# Substitutions in a nanobody designed against a (2Fe-2S)-binding protein

Target, a (2Fe-2S)-binding protein from Pseudomonadota: MTKRTIVLMALAEVPVDRGRQCKVEGLDLALFRIGDAAYAIADSCPHQGASLANGKLQGALVSCPAHGLKFDVRTGCSSVSAELRTGNYPVRVIDGQIVLDIEEPQPQGVKEC

Starting nanobody (VHH), numbered sequentially along the chain: EVQLVESGGGVVQPGGSLRLSCAASGFTIGDYAMYWYRQAAGIERELIASISSDGSLLYVDSVKGRFTISRDNSENTMYLQMNSLRAEDTGLYYCAKVYISYDPRTGMFWARIDVWGQGTLVTVSS

Here is the predicted structure of the unmutated complex.
């Protein structure tokens, strides 16, 4: 299968105090900016599916808007449980643009926090 | 009936040049992001260049300075000018139409590859 590389948006267009909700090639992502770096995690909070992109970002932690659980946007890991996480997706910044590489999903276990 | 047809591939010696075309029908090319990909034998298809609807350009490092993406809205055609070609540039070259949408009411961003061309073959050999 082909590797899918998609240019998303300029880093400067990502909000600094919340995320950007993105639907990319069938993925539901929350895109965040911290300084000159970008991060993408699955947008659905694992508790009840609320959009993490709509949460408040303080430092590297985004608060789920439905119940206030905090997730590290760099890893998808919960601040309260090593087992509670959302997926994270590698992104790069090329010439000020955020680029997502979508590869075949690995069926193996999730990395623990 | 949206279609992309690549052309302009061929056999060229190292150091040579080719210009690829991606003719679009069924939509206005200037309204969309358009990408060039290439696929060498046994390797995944890889992005090499893009042009956004507002004209912003992106090149991957392996082609930066050698390849130029452009489009001509009056001909509804995107181009890839390839200079200083190397053996590792050999492969099938595809263009793709990319759907990009942003809803300011919700802040939601969508992106997907809508349409691929069939590819045009570039062979760089002595």
């Amino acid at each position: 299968m082909t590797k899918r590389t998609i240019v998303l948006m300029a880093l400067a267009e990502v909000p600094v105090d919340r995320g950007r909700q993105c639907k990319v090639e069938g993925l539901d992502l929350a895109l965040f900016r911290i300084g000159d770096a970008a991060y993408a995690i699955a947008d659905s909070c694992p508790h009840q599916g609320a959009s993490l992109a709509n949460g408040k970002l303080q430092g590297a932690l985004v608060s789920c808007p439905a119940h206030g659980l905090k997730f590290d946007v760099r890893t998808g890991c919960s601040s309260v449980s090593a087992e509670l996480r959302t997926g994270n997706y590698p992104v790069r910044v090329i010439d000020g643009q955020i680029v997502l590489d979508i590869e075949e999903p690995q069926p193996q276990g999730v990395k623990e926090c | 009936e949206v279609q992309l047809v690549e052309s302009g591939g061929g056999v060229v010696q190292p150091g040579g040049s080719l210009r690829l075309s991606c003719a679009a029908s069924g939509f206005t090319i200037g309204d969309y992001a358009m990408y060039w990909y290439r696929q060498a034998a046994g390797i995944e298809r890889e992005l090499i260049a893009s042009i956004s609807s507002d004209g912003s350009l992106l090149y991957v490092d392996s082609v930066k300075g050698r390849f130029t993406i452009s489009r001509d809205n009056s001909e509804n055609t995107m181009y890839l000018q390839m200079n200083s070609l190397r053996a590792e540039d050999t492969g099938l070259y595809y263009c793709a139409k990319v759907y990009i949408s942003y809803d300011p009411r919700t802040g939601m961003f969508w992106a997907r590859i809508d349409v691929w061309g069939q590819g045009t073959l570039v062979t760089v050999s002595s």

All structures were predicted, and every binding outcome was inferred from them rather than measured.

## 1. Phe109Trp

The CDR3 substitution Phe109Trp greatly reduced predicted binding relative to the starting design, which served as the initial reference. Phe109 had rested against target Leu8, Met9 and Cys22 while its backbone paired with the target strand at Gln21 and Lys23. With tryptophan, the nanobody could not be placed reliably. The larger ring may have fitted this hydrophobic patch poorly.

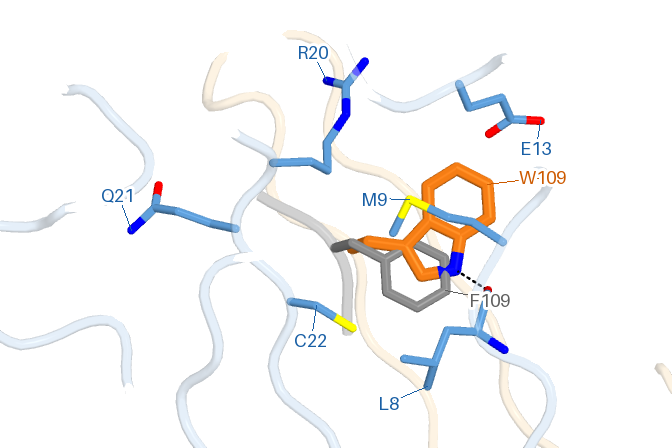
Phe109Trp, with the old side chain in gray, the new one in orange and target residues, including Leu8, Met9 and Cys22, in blue. In every panel, a dashed line is a polar contact in that particular model; the description keeps to bonds found in a majority of the models.

## 2. Met108His

Met108His, in CDR3, came out far behind the reference in the prediction. The methionine had lain against target Gln21 and Lys23, whereas the variant gave no dependable model of the complex. Both target side chains have nonpolar stems beneath their polar tips, which a rigid, polar imidazole may have covered less well.

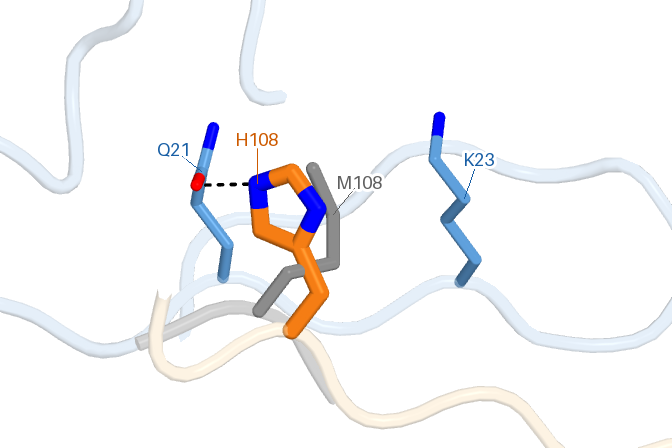
Met108His beside target Gln21 and Lys23.

## 3. Met108Ser

The Met108Ser variant was expected to be a much weaker binder than the reference. Its position on the target was uncertain, so no new contacts could be assigned. Serine was probably too short and polar to replace the methionine along target Gln21 and Lys23.

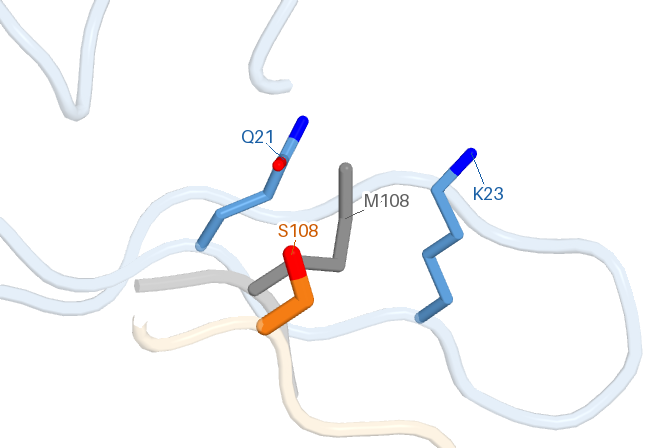
Met108Ser with target Gln21 and Lys23.

## 4. Ser50Pro

With Ser50Pro in CDR2, predicted binding was sharply reduced. Ser50 had only grazed target Val7, so its contact did little to explain why the variant lacked a well-defined binding mode. Proline restricts the backbone and removes an amide hydrogen, and it may have distorted the nanobody's own structure here.

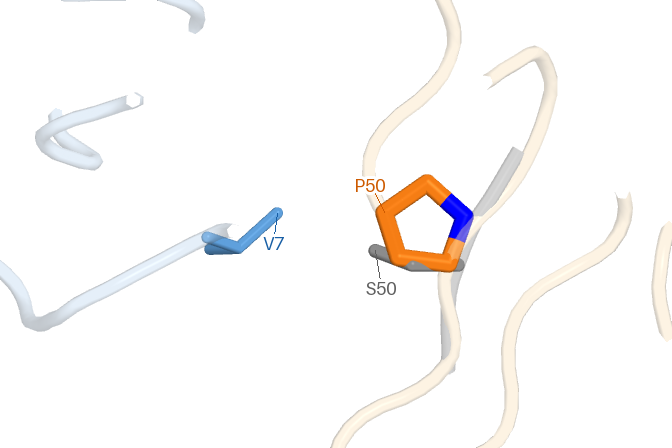
Ser50Pro near target Val7, with the variant overlaid on the reference pose.

## 5. Ala111Leu

Ala111Leu, in CDR3, fell far behind the reference in the prediction. Ala111 had formed backbone hydrogen bonds with target Lys23 and Glu25, with its methyl group against Val24. No trustworthy arrangement emerged for the variant. With the backbones paired so closely, there may have been too little room to accept leucine without strain.

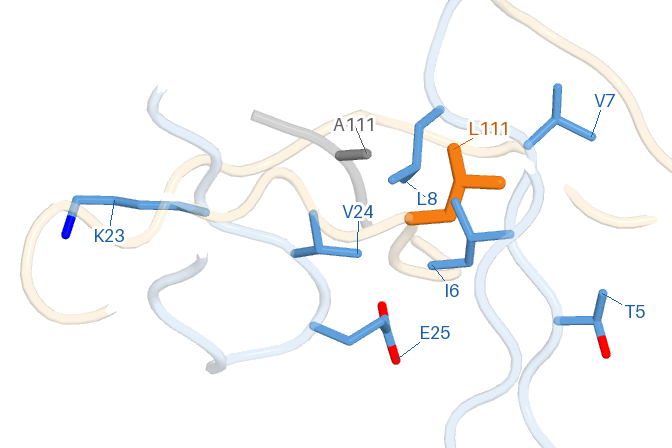
Ala111Leu superimposed on the reference pose, among target residues including Ile6, Lys23, Val24 and Glu25.

## 6. Leu58Phe

The CDR2 substitution Leu58Phe gave a much weaker predicted binder. Leu58 had nestled among target Val7, Ile94 and Gln97, all on strands, and the variant's orientation could not be established. A branched aliphatic side chain probably matched this surface better than a larger, flat ring.

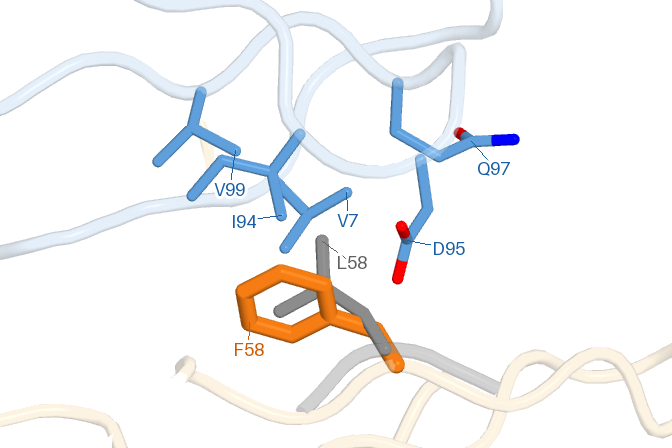
Leu58Phe overlaid on the reference pose, near target residues including Val7, Ile94 and Gln97.

## 7. Tyr35Val

Tyr35Val, in CDR1, greatly reduced predicted binding. Tyr35 had contacted target Ile6 and Val7 and hydrogen-bonded to the Val7 backbone. The modelled complex became unreliable with valine, which has neither the reach of the ring nor its hydroxyl. Either loss could have been responsible.

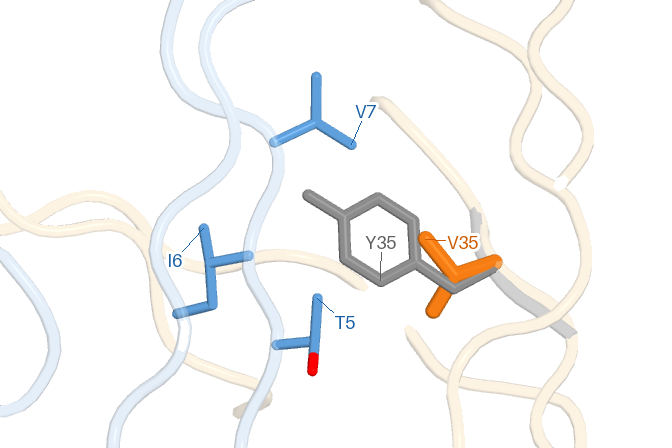
Tyr35Val placed on the reference pose, beside target Thr5, Ile6 and Val7.

## 8. Phe109Leu

The Phe109Leu variant came out far behind in the prediction, and the starting design remained the reference. The variant's placement was too uncertain to show whether CDR3 still met target Leu8, Met9 and Cys22. Because leucine is also nonpolar, the result suggested that the size or shape of the phenyl ring mattered as well.

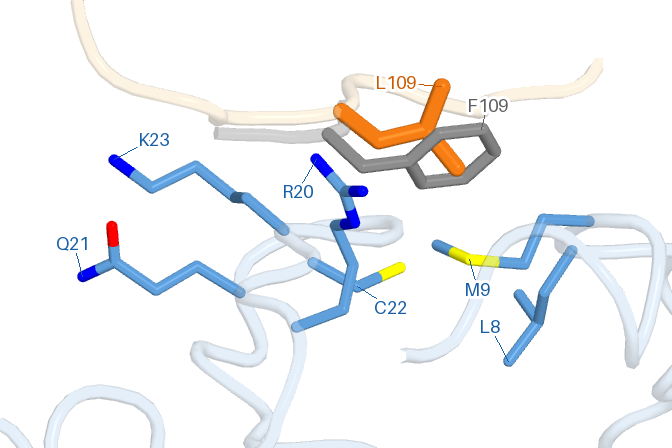
Phe109Leu among target residues including Leu8, Met9 and Cys22.

## 9. Met108Ile

With Met108Ile in CDR3, predicted binding was improved, and this variant became the reference. Isoleucine lay against target Gln21 and Lys23, just as methionine had, so the contacts alone did not explain the gain. Its β-branched side chain may have favored the extended backbone needed for strand pairing while preserving the nonpolar surface that histidine and serine lacked.

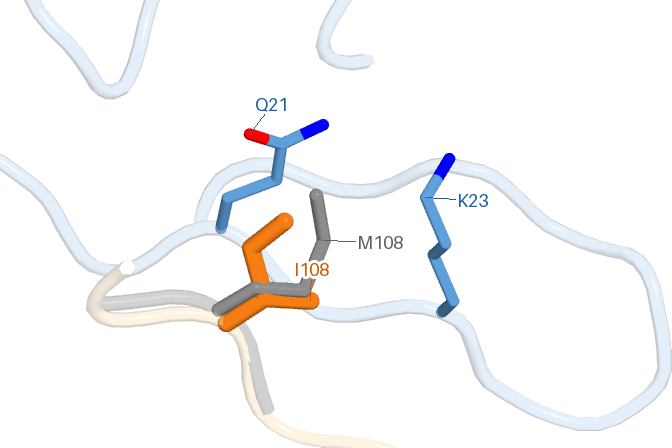
Met108Ile alongside target Gln21 and Lys23.

## 10. Ile100Ser

Ile100Ser, in CDR3, came out ahead in the prediction and was carried forward with Met108Ile. Ile100 had made only marginal contact with target Val7, and serine had no consistent target partner. Elsewhere, the backbone of binder Tyr59 gained a hydrogen bond to target Asp95. The benefit therefore appeared indirect, perhaps because the smaller residue let the nanobody settle differently.

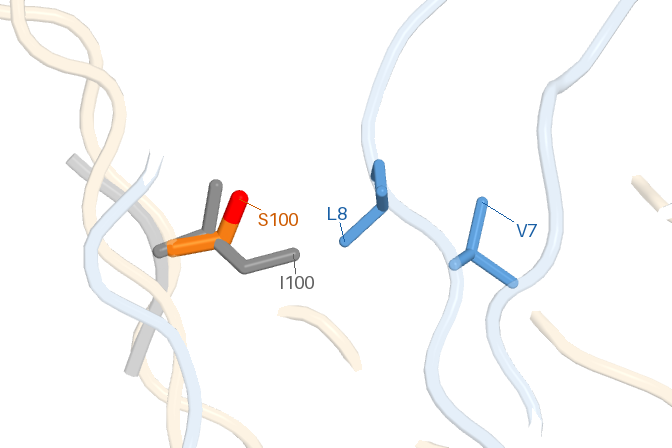
Ile100Ser near target Val7 and Leu8.

## 11. Trp110Thr

The CDR3 substitution Trp110Thr left predicted binding essentially unchanged and was not retained. Trp110 had leaned on target Lys23, which threonine only brushed, while binder Phe109 gained a contact with target Val24. Either the large indole contributed little, or the neighboring gain offset its loss.

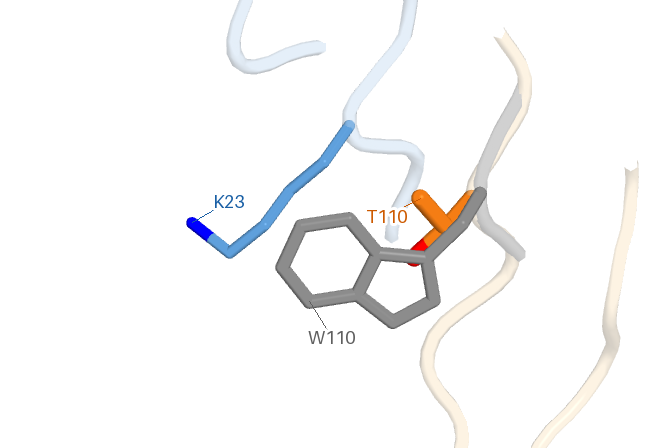
Trp110Thr beside target Lys23.

## 12. Phe109Asp

The Phe109Asp variant was expected to be a far weaker binder than the reference. In place of a complex with Phe109 seated on target Leu8, Met9 and Cys22, the prediction gave no reliable arrangement. Burying a carboxylate against nonpolar side chains is costly, which probably compounded the loss of the ring.

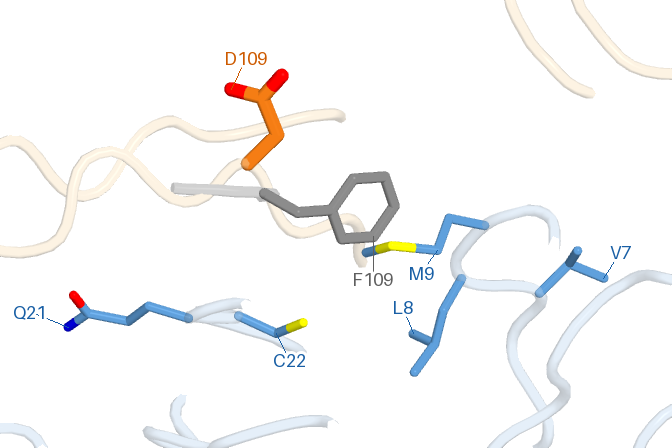
Phe109Asp overlaid on the reference pose, with target residues including Leu8, Met9 and Cys22.

## 13. Ala111Leu

Ala111Leu, now made in the reference carrying Ser100 and Ile108, reduced predicted binding and was set aside. Leucine kept alanine's contacts with target Ile6 and Val24 and also reached Leu8. Its backbone stayed paired with target Lys23 but lost the hydrogen bond to Glu25.

Nearby, binder Phe109 lost contact with target Leu8, and binder Ile113 replaced binder Val98 against target Ile6. The added bulk seemed to displace its neighbors and loosen the strand pairing. The penalty was smaller than in variant 5, possibly because this reference better tolerated local strain.

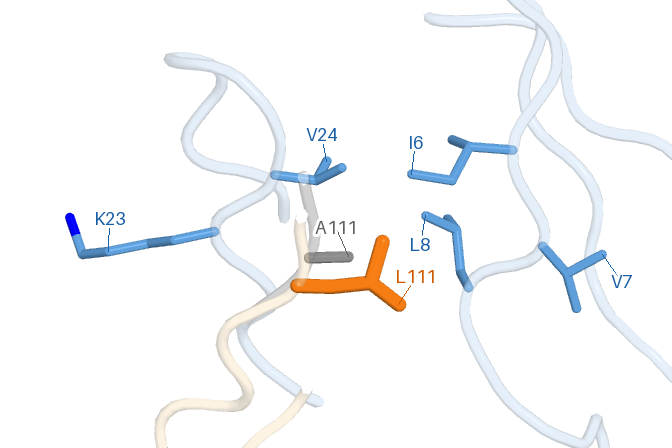
Ala111Leu among target Ile6, Val7, Leu8, Lys23 and Val24.

## 14. Ser56Arg

The CDR2 variant Ser56Arg was expected to be a stronger binder and became the reference, retaining Ser100 and Ile108. Ser56 had made no persistent contact with the target, whereas arginine formed a salt bridge with Glu13 on a target helix. Its length and positive charge probably accounted for the gain by engaging a carboxylate beyond the reach of serine.

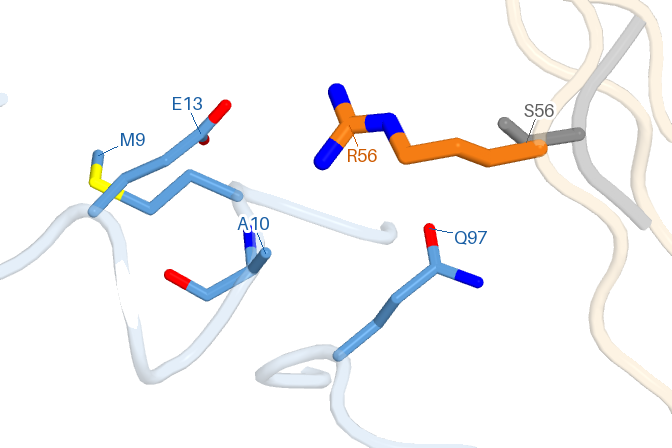
Ser56Arg with target Met9, Ala10, Glu13 and Gln97.

## 15. Arg56His

Arg56His came out behind in the prediction, so arginine was kept. Histidine rested on target Gln97 and gave up the salt bridge with Glu13. The backbone hydrogen bond from binder Leu57 to target Gln97 also disappeared, as did the contact between binder Arg45 and target Met1. Histidine is shorter and mostly uncharged, which supported the inference that reach and charge mattered here.

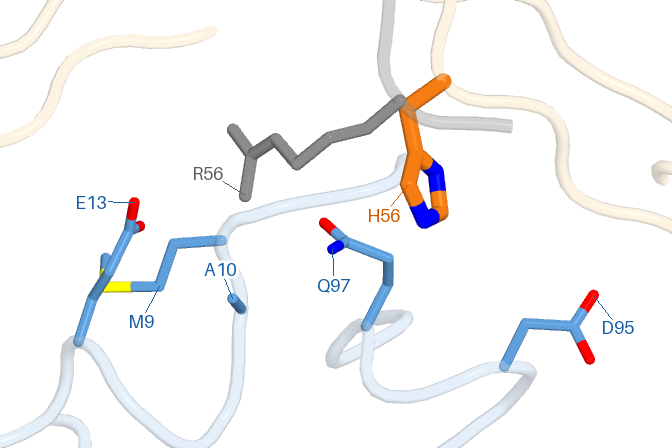
Arg56His near target residues including Glu13 and Gln97.

## 16. Tyr59Val

With Tyr59Val in CDR2, predicted binding was about the same, and the reference stood. Valine preserved the hydrogen bond to target Asp95, although binder Arg45 lost contact with target Met1. Position 59 made that bond through its backbone, which probably explained its tolerance of a very different side chain.

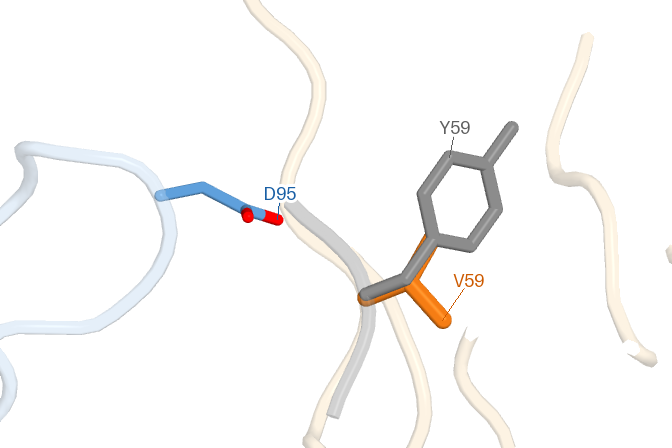
Tyr59Val beside target Asp95.

## 17. Phe109Leu

Phe109Leu, repeated in the reference containing Arg56, Ser100 and Ile108, gave a weaker predicted binder and was not kept. Unlike in variant 8, the complex remained well defined. Leucine still touched target Leu8, Met9 and Cys22 and kept the backbone bonds to Gln21 and Lys23.

Only the contact between binder Arg45 and target Met1 was lost, and variant 16 had shed that without penalty. A likelier cause was that leucine filled the hydrophobic patch less completely than phenylalanine.

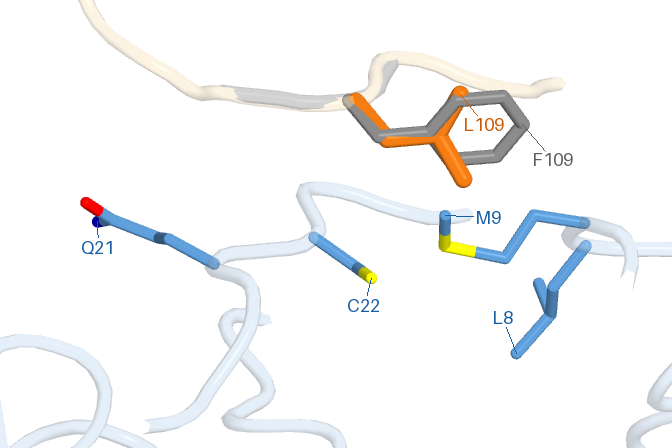
Phe109Leu with target Leu8, Met9, Gln21 and Cys22.

## 18. Tyr102His

The CDR3 substitution Tyr102His reduced predicted binding, and tyrosine was retained. Both residues lay against target Arg20 and hydrogen-bonded to it, and the only loss was again between binder Arg45 and target Met1. The contacts thus offered no clear explanation, although the larger phenol ring may have been a better surface for the arginine's positive charge.

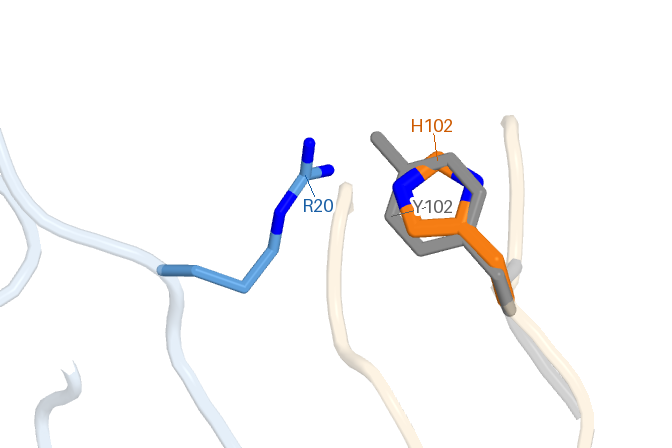
Tyr102His next to target Arg20.

## 19. Ile108Thr

Ile108Thr fell behind the reference in the prediction and was not adopted. Threonine maintained the contacts with target Gln21 and Lys23 and added a hydrogen bond to Gln21. Since both residues are β-branched, branching alone was evidently insufficient. As with histidine and serine at this position, the result suggested that aliphatic surface was worth more than a polar group.

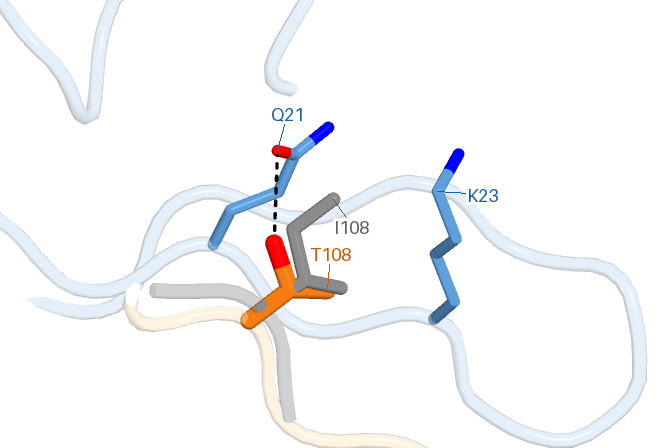
Ile108Thr beside target Gln21 and Lys23.

## Final design and predicted preferences

The best design was variant 14, which combined Ser56Arg, Ile100Ser and Met108Ile. It came out far ahead of the starting design in the prediction, and its interface was modelled with confidence.

Final sequence: EVQLVESGGGVVQPGGSLRLSCAASGFTIGDYAMYWYRQAAGIERELIASISSDGRLLYVDSVKGRFTISRDNSENTMYLQMNSLRAEDTGLYYCAKVYSSYDPRTGIFWARIDVWGQGTLVTVSS

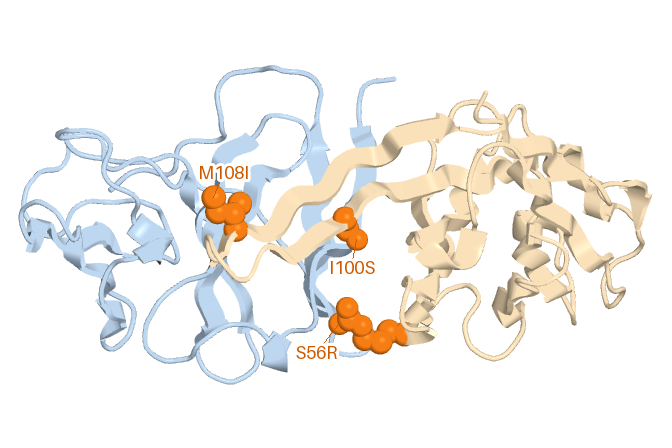
The whole final complex, with the target in pale blue, the binder in pale orange and the Ser56Arg, Ile100Ser and Met108Ile side chains as orange spheres.

The predictions favored a CDR3 that paired its backbone with the target from Gln21 to Glu25 and carried closely fitting side chains. The preferred residues were an aliphatic Ile108 over target Gln21 and Lys23, an aromatic Phe109 against target Leu8, Met9 and Cys22, and a small Ala111 beside target Val24. Tyrosine was preferred to histidine at 102, facing target Arg20, and serine to isoleucine at 100.

Outside CDR3, they favored Tyr35 along target Ile6 and Val7, a branched Leu58 among target Val7, Ile94 and Gln97, and a long, positive Arg56 opposite target Glu13. Framework contacts, including binder Tyr37 and Leu47 with target Thr5 and binder Lys64 with target Asp95, were present but untested. Binder positions 59 and 110 each tolerated a smaller residue.

On this computed evidence, the binder changes to avoid were polar residues at 108, departures from phenylalanine at 109, extra bulk at 58 or 111, shorter side chains at 35, 56 or 102, and proline at 50.